# Substitutions in a minibinder directed at MshE

The target is the MSHA biogenesis protein MshE from Gammaproteobacteria, possibly a single domain of it: MKASDIHIEPDDTVVRIRQRVDGVLQEHVMKEKRITSALVLRLKLMSGLDISEKRIPQDGRFSVRVANHDIDIRLSTLPTQFGESVVMRLLDQSAAAIVLTTRACLKKCLLVSAI

The starting design is a 94-residue minibinder: SEEEEEEEEEEAFDELLIEQLKEKLPELYAELKKEGIRTILRISATAVRFILYVASHGGGGDFDAIVEKFSPKQQKIIREHAPFFKALFKVLVQ

Modelled complex:
Amino acid sequence: MKASDIHIEPDDTVVRIRQRVDGVLQEHVMKEKRITSALVLRLKLMSGLDISEKRIPQDGRFSVRVANHDIDIRLSTLPTQFGESVVMRLLDQSAAAIVLTTRACLKKCLLVSAI
Amino acid sequence: SEEEEEEEEEEAFDELLIEQLKEKLPELYAELKKEGIRTILRISATAVRFILYVASHGGGGDFDAIVEKFSPKQQKIIREHAPFFKALFKVLVQ
């Protein structure tokens, strides 16, 4: 189990993805700018954020089910000169009660967002 | 099944994101449409699941072992775009 932040940081021509593990930041440069942009927009919409608001820091949270495992995420955005920087914090301490509540909330959040 | 429900929800979410792009970010929508917007959204949805799975479970195993944890449709996307997903894997495993 790793406590980690995942950073998605745009640069002039590329996007950098970094993960902090035990205080060590690891980084890779991603060339697929359209896929990365769509990824950021998806994360924002999943978090209940307005995808057109790019000028202020925003905070949100969401949960997903991946390979039969529920993962809770807090997402933060920060405007930069090259786009929005995004940080995902994984909440691996979700108790069973939190996981059940989060799953129900996630479905409701997705439905509300469709309105 | 849960897998079928998740796929249906993801596809509905793709359509919601398309509607949001048309309404709120029309210039970006136009650019994405030229490049195959639904394909880009499917890859991005799979990327989100990949990032979160690997980050939360660590890199116990090699890339191929991790990929086998995903649905057949997701595996196809990951393999068709292997350079992108391998780059993500390298960042997330270390």

The site spans a helical stretch of the target, from R34 to M46, and neighboring strands bearing nonpolar residues such as I17, M30, F62 and I71. The binder meets it mainly through helices 1, 3 and 6. All structures and effects described here are unverified predictions from a structural model.

Each trial modifies the parent sequence, the best design up to that point.

## Trial 1: I40T and A87W

Binder I40, in helix 3, rests against target R34, and A87, in helix 6, against target H28 and M30. The model predicts that I40T with A87W weakens the interface, so both are dropped. T40 hydrogen-bonds to target R34 and W87 additionally reaches target V29, but binder E31 loses its salt bridge to R34. Neither substitution can be blamed individually.

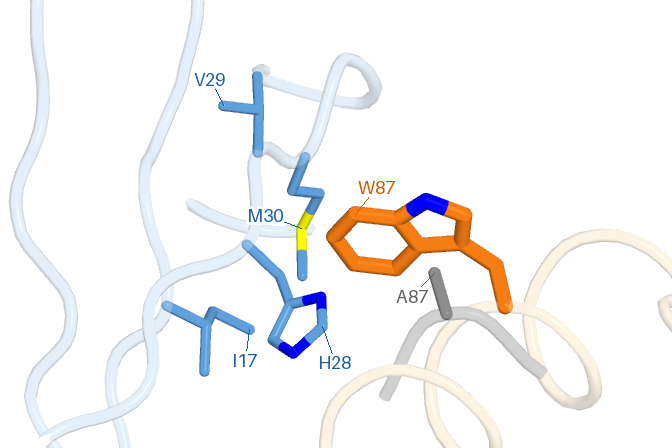
A87W beside target I17, H28, V29 and M30, with the old side chain gray, the new one orange and the target blue. Dashes in these pictures mark polar contacts in a single prediction; some don't hold up in repeat predictions, and the text doesn't count them.

## Trial 2: L16I

Binder L16, in helix 1, contacts target L45 and A114. Adding L16I should make binding essentially no different, and the parent stays. I16 only grazes target L45, suggesting that close packing here matters little.

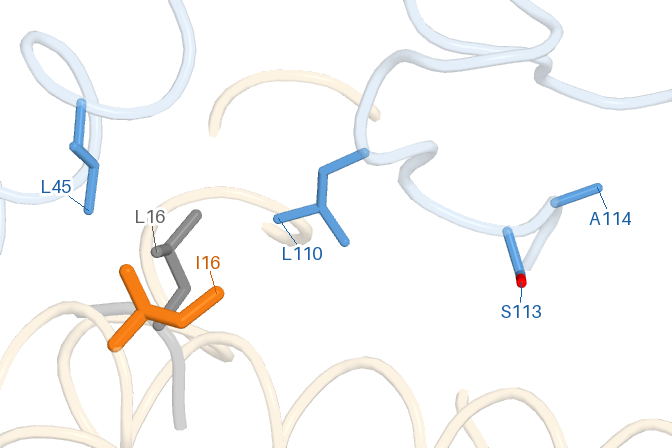
L16I with target L45, L110, S113 and A114.

## Trial 3: Y53M and L92K

Binder Y53, in helix 3, lies on target V66 and A67, while L92, in helix 6, touches target I6. Relative to the parent sequence, the pair makes the predicted interaction neither stronger nor weaker, and is not kept. M53 preserves the tyrosine's contacts, whereas K92 merely brushes target Q19 and V21. Binder L52 gains packing on target V64 and V66, possibly offsetting losses around target I6.

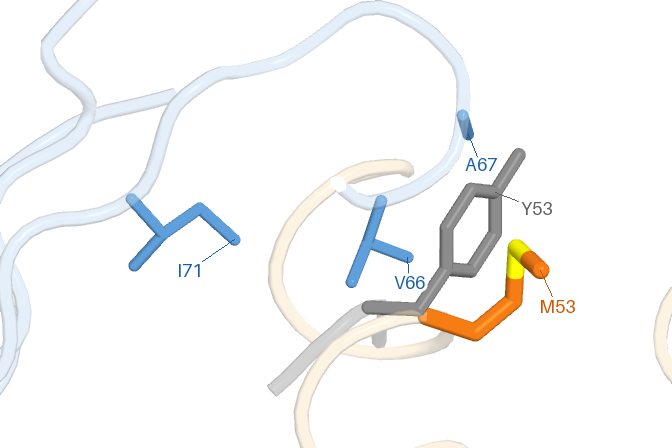
Y53M with target V66, A67 and I71.

## Trial 4: S44T

Binder S44, in helix 3, sits against target A38 and L39 and hydrogen-bonds to target R42. The model indicates that S44T leaves the interface intact, and the parent stays. T44 retains these contacts, probably because it is also small and carries a hydroxyl.

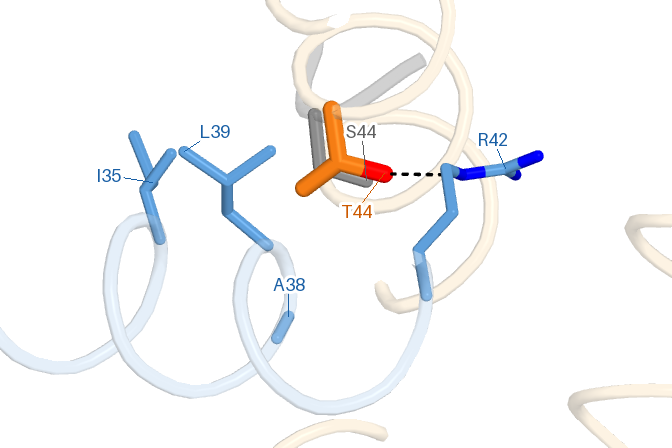
S44T with target I35, A38, L39 and R42.

## Trial 5: D14N

Binder D14, in helix 1, forms a salt bridge with target R42. With D14N, predicted binding is about the same, so aspartate remains. N14 hydrogen-bonds to that arginine, and a neutral polar partner apparently suffices.

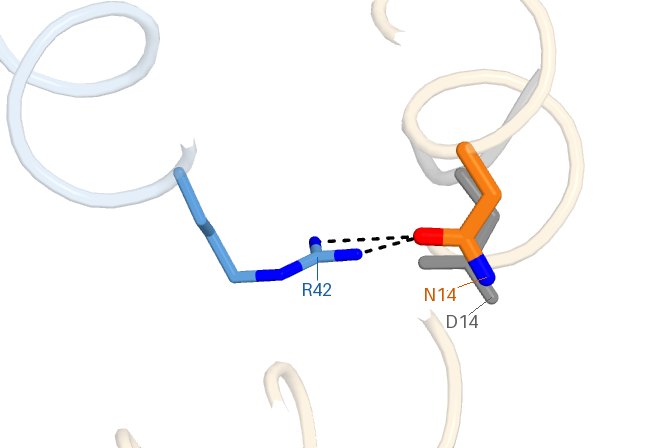
D14N with target R42.

## Trial 6: S56T

Binder S56, in helix 3, touches target I71. Relative to the parent sequence, S56T makes the modelled interaction neither tighter nor looser, and is set aside. T56 touches the same residue, and its extra methyl group finds no new partner.

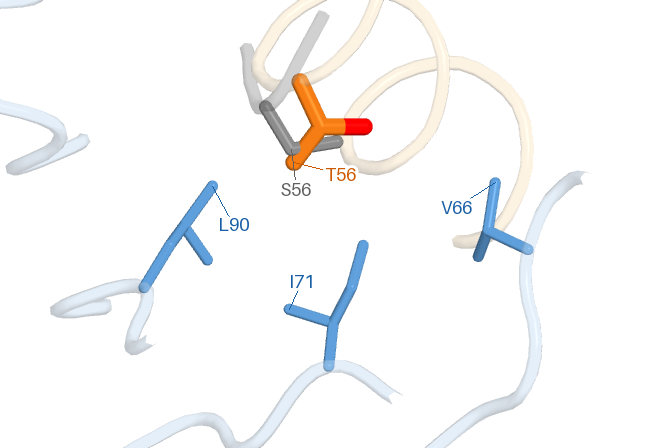
S56T with target V66, I71 and L90.

## Trial 7: F13E

Binder F13, in helix 1, lies against target R42, L45, M46 and L110. The model predicts that F13E strengthens the interface, and this variant becomes the parent sequence. E13 keeps contact with target M46 and forms a salt bridge with target R42. Pairing with this arginine, which also lies near binder R42 and R49, plausibly outweighs the lost aromatic packing.

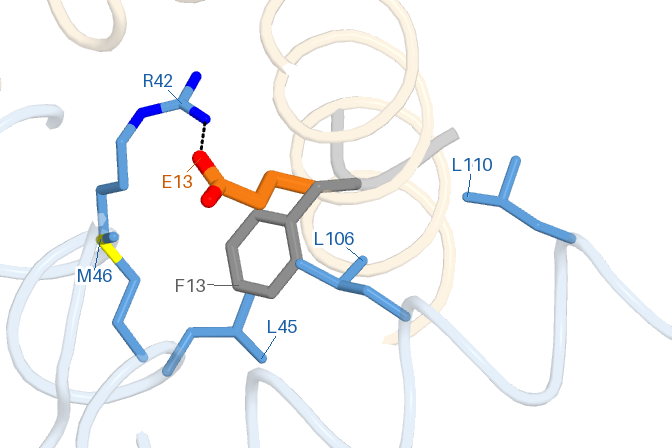
F13E with target R42, L45, M46, L106 and L110.

## Trial 8: E27D

Binder E27, in helix 2, has no persistent contact with the target. Adding E27D should leave binding about the same, and the parent stays. D27 keeps the charge and likewise remains out of contact.

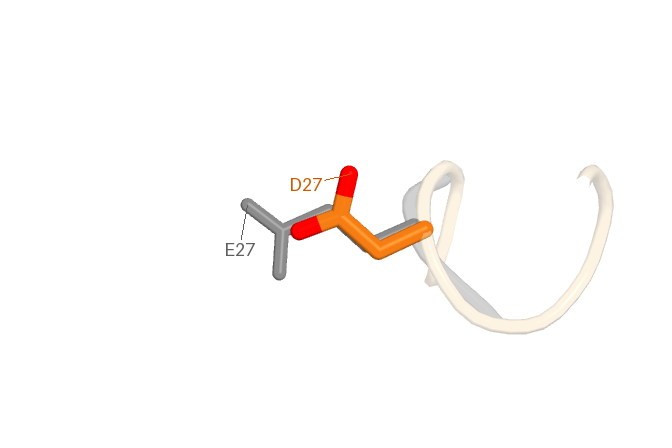
E27D, with no target residue close enough to draw.

## Trial 9: L16I and L88F

Binder L16 now contacts target L45, and L88, in helix 6, contacts target I17 and M30. Relative to the parent sequence, L16I with L88F makes the predicted interaction stronger, and both are carried forward. I16 stays on target L45, while F88 extends the leucine's contacts to target I8 and L39. The ring may fill this hydrophobic patch more completely. L16I alone was neutral in an earlier parent, but L88F is not tested alone, so the gain belongs to the pair.

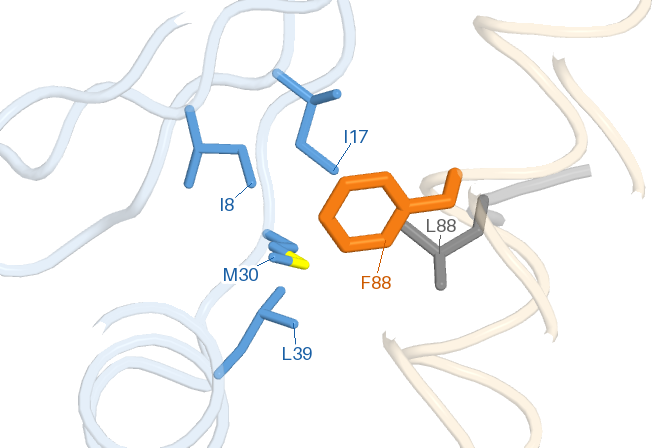
L88F with target I8, I17, M30 and L39.

## Trial 10: G59K

Binder G59, in the loop after helix 3, makes no lasting target contact. According to the model, G59K strengthens the interface, and it joins the parent sequence. K59 hydrogen-bonds to target Q19, which binder L92 now also touches. The long side chain probably helps by reaching a polar partner unavailable to glycine.

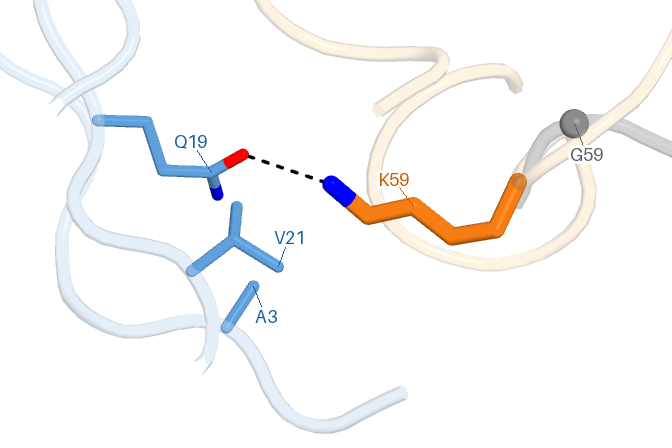
G59K with target A3, Q19 and V21.

## Trial 11: E2H

Binder E2, at the start of helix 1, forms a salt bridge with target R65. Adding E2H should make no appreciable difference to binding, and glutamate remains. H2 only skims target R65 and N68, so this terminal salt bridge appears dispensable.

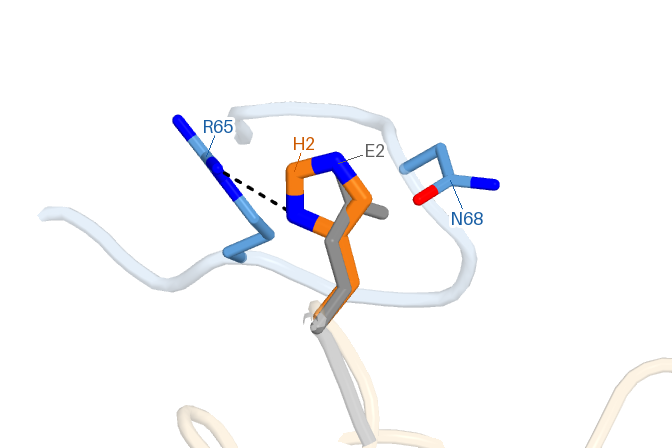
E2H with target R65 and N68.

## Trial 12: A47L

Binder A47, in helix 3, makes marginal contact with target L39. Relative to the parent sequence, A47L makes the predicted interaction weaker, and is discarded. L47 packs against target L39, but binder F88 loses target I8 and binder V48 loses target F62. The added bulk may displace neighbors that already fit well.

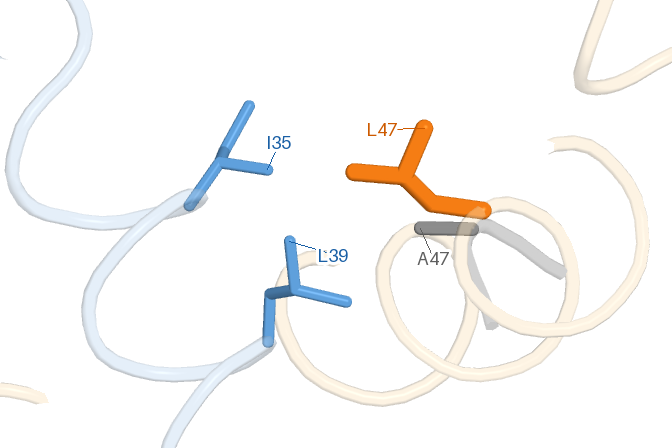
A47L with target I35 and L39.

## Trial 13: A45D

Binder A45, in helix 3, rests against target R42. The model predicts that A45D weakens the interface, so alanine stays. D45 touches the arginine without forming a salt bridge, and binder I16 and I43 lose target L45 and I35, respectively. An unpaired carboxylate is likely costly in this close-packed position.

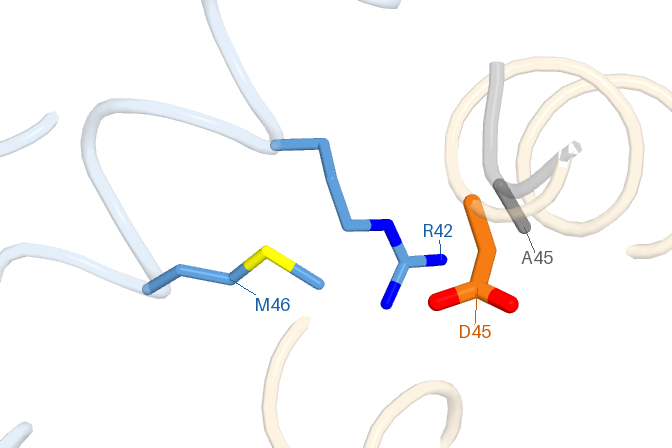
A45D with target R42 and M46.

## Trial 14: S44Q

Binder S44 now touches target A38 and still hydrogen-bonds to target R42. Adding S44Q should make binding far weaker, and serine is retained. Q44 contacts target A38 and L39 but loses the hydrogen bond, while binder L17, I43 and I51 each lose packing. Since threonine was tolerated, the site probably needs a short side chain whose hydroxyl can meet the arginine.

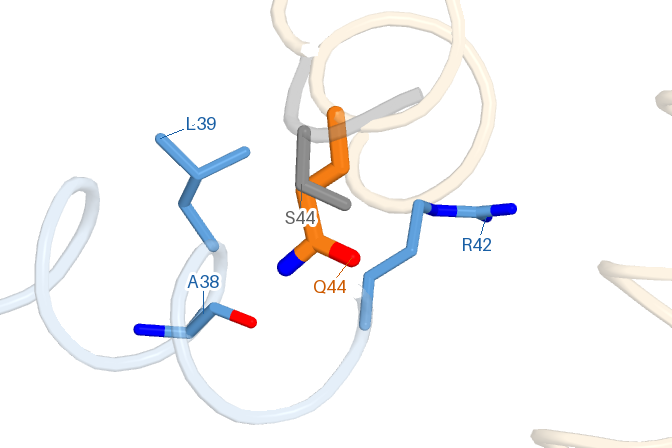
S44Q with target A38, L39 and R42.

## Trial 15: V91E

Binder V91, in helix 6, nestles against target I17, R18, Q19, Q26, E27 and H28. Relative to the parent sequence, V91E makes the modelled interaction weaker, and is not adopted. E91 holds no stable target contact. A charged side chain seems poorly suited to replace valine's compact packing, perhaps especially near target E27.

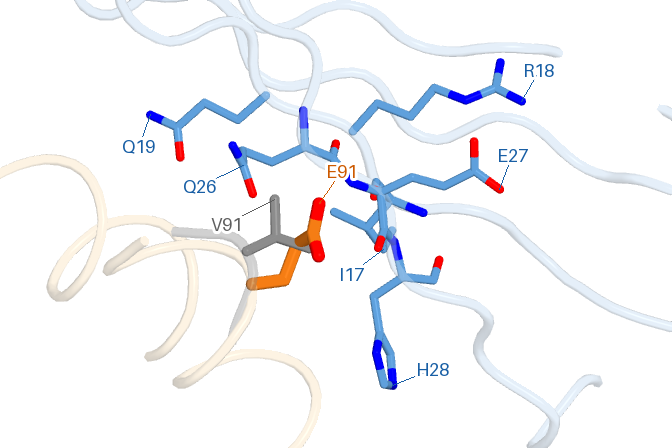
V91E with target I17, R18, Q19, Q26, E27 and H28.

## Trial 16: F88T

Binder F88 contacts target I8, I17, M30 and L39. The model predicts that F88T weakens the interface, so phenylalanine stays. T88 scarcely reaches target I17, and the hydrogen bond from binder K59 to target Q19 disappears. Threonine is probably too small and polar for a patch that accommodates leucine or phenylalanine.

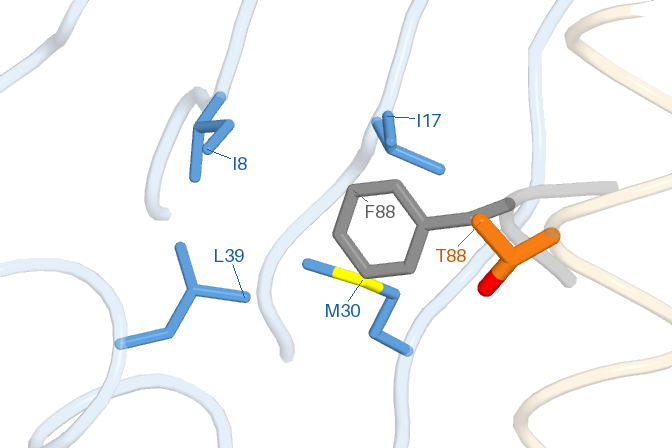
F88T with target I8, I17, M30 and L39.

## The resulting design

The best design, from trial 10, carries F13E, L16I, G59K and L88F: SEEEEEEEEEEAEDEILIEQLKEKLPELYAELKKEGIRTILRISATAVRFILYVASHGKGGDFDAIVEKFSPKQQKIIREHAPFFKAFFKVLVQ

Its predicted binding is far better than that of the starting design, and the model is confident in the interface.

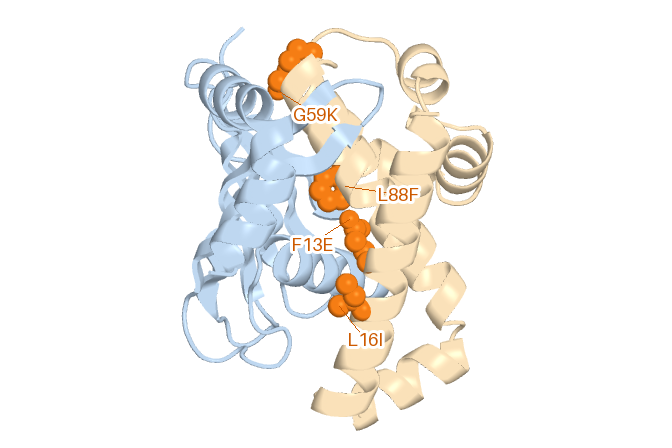
The final complex, with the target pale blue, the binder pale orange and side chains that differ from the start as orange spheres.

## What the predictions favor

Around target R42, the predictions favor glutamate at binder position 13, aspartate or asparagine at 14, serine or threonine at 44, and alanine at 45. On the target's strands, they favor a large hydrophobic residue at binder position 88, compact nonpolar valine at 91, and lysine at 59 to reach target Q19. Binder V48 and L52 supply further hydrophobic packing, although neither is varied here. Binder positions 2, 16, 27 and 56 tolerate the substitutions tried.

The predictions disfavor added bulk at binder positions 44 and 47, acidic side chains at 45 and 91, a small polar residue at 88, and the combination of I40T and A87W.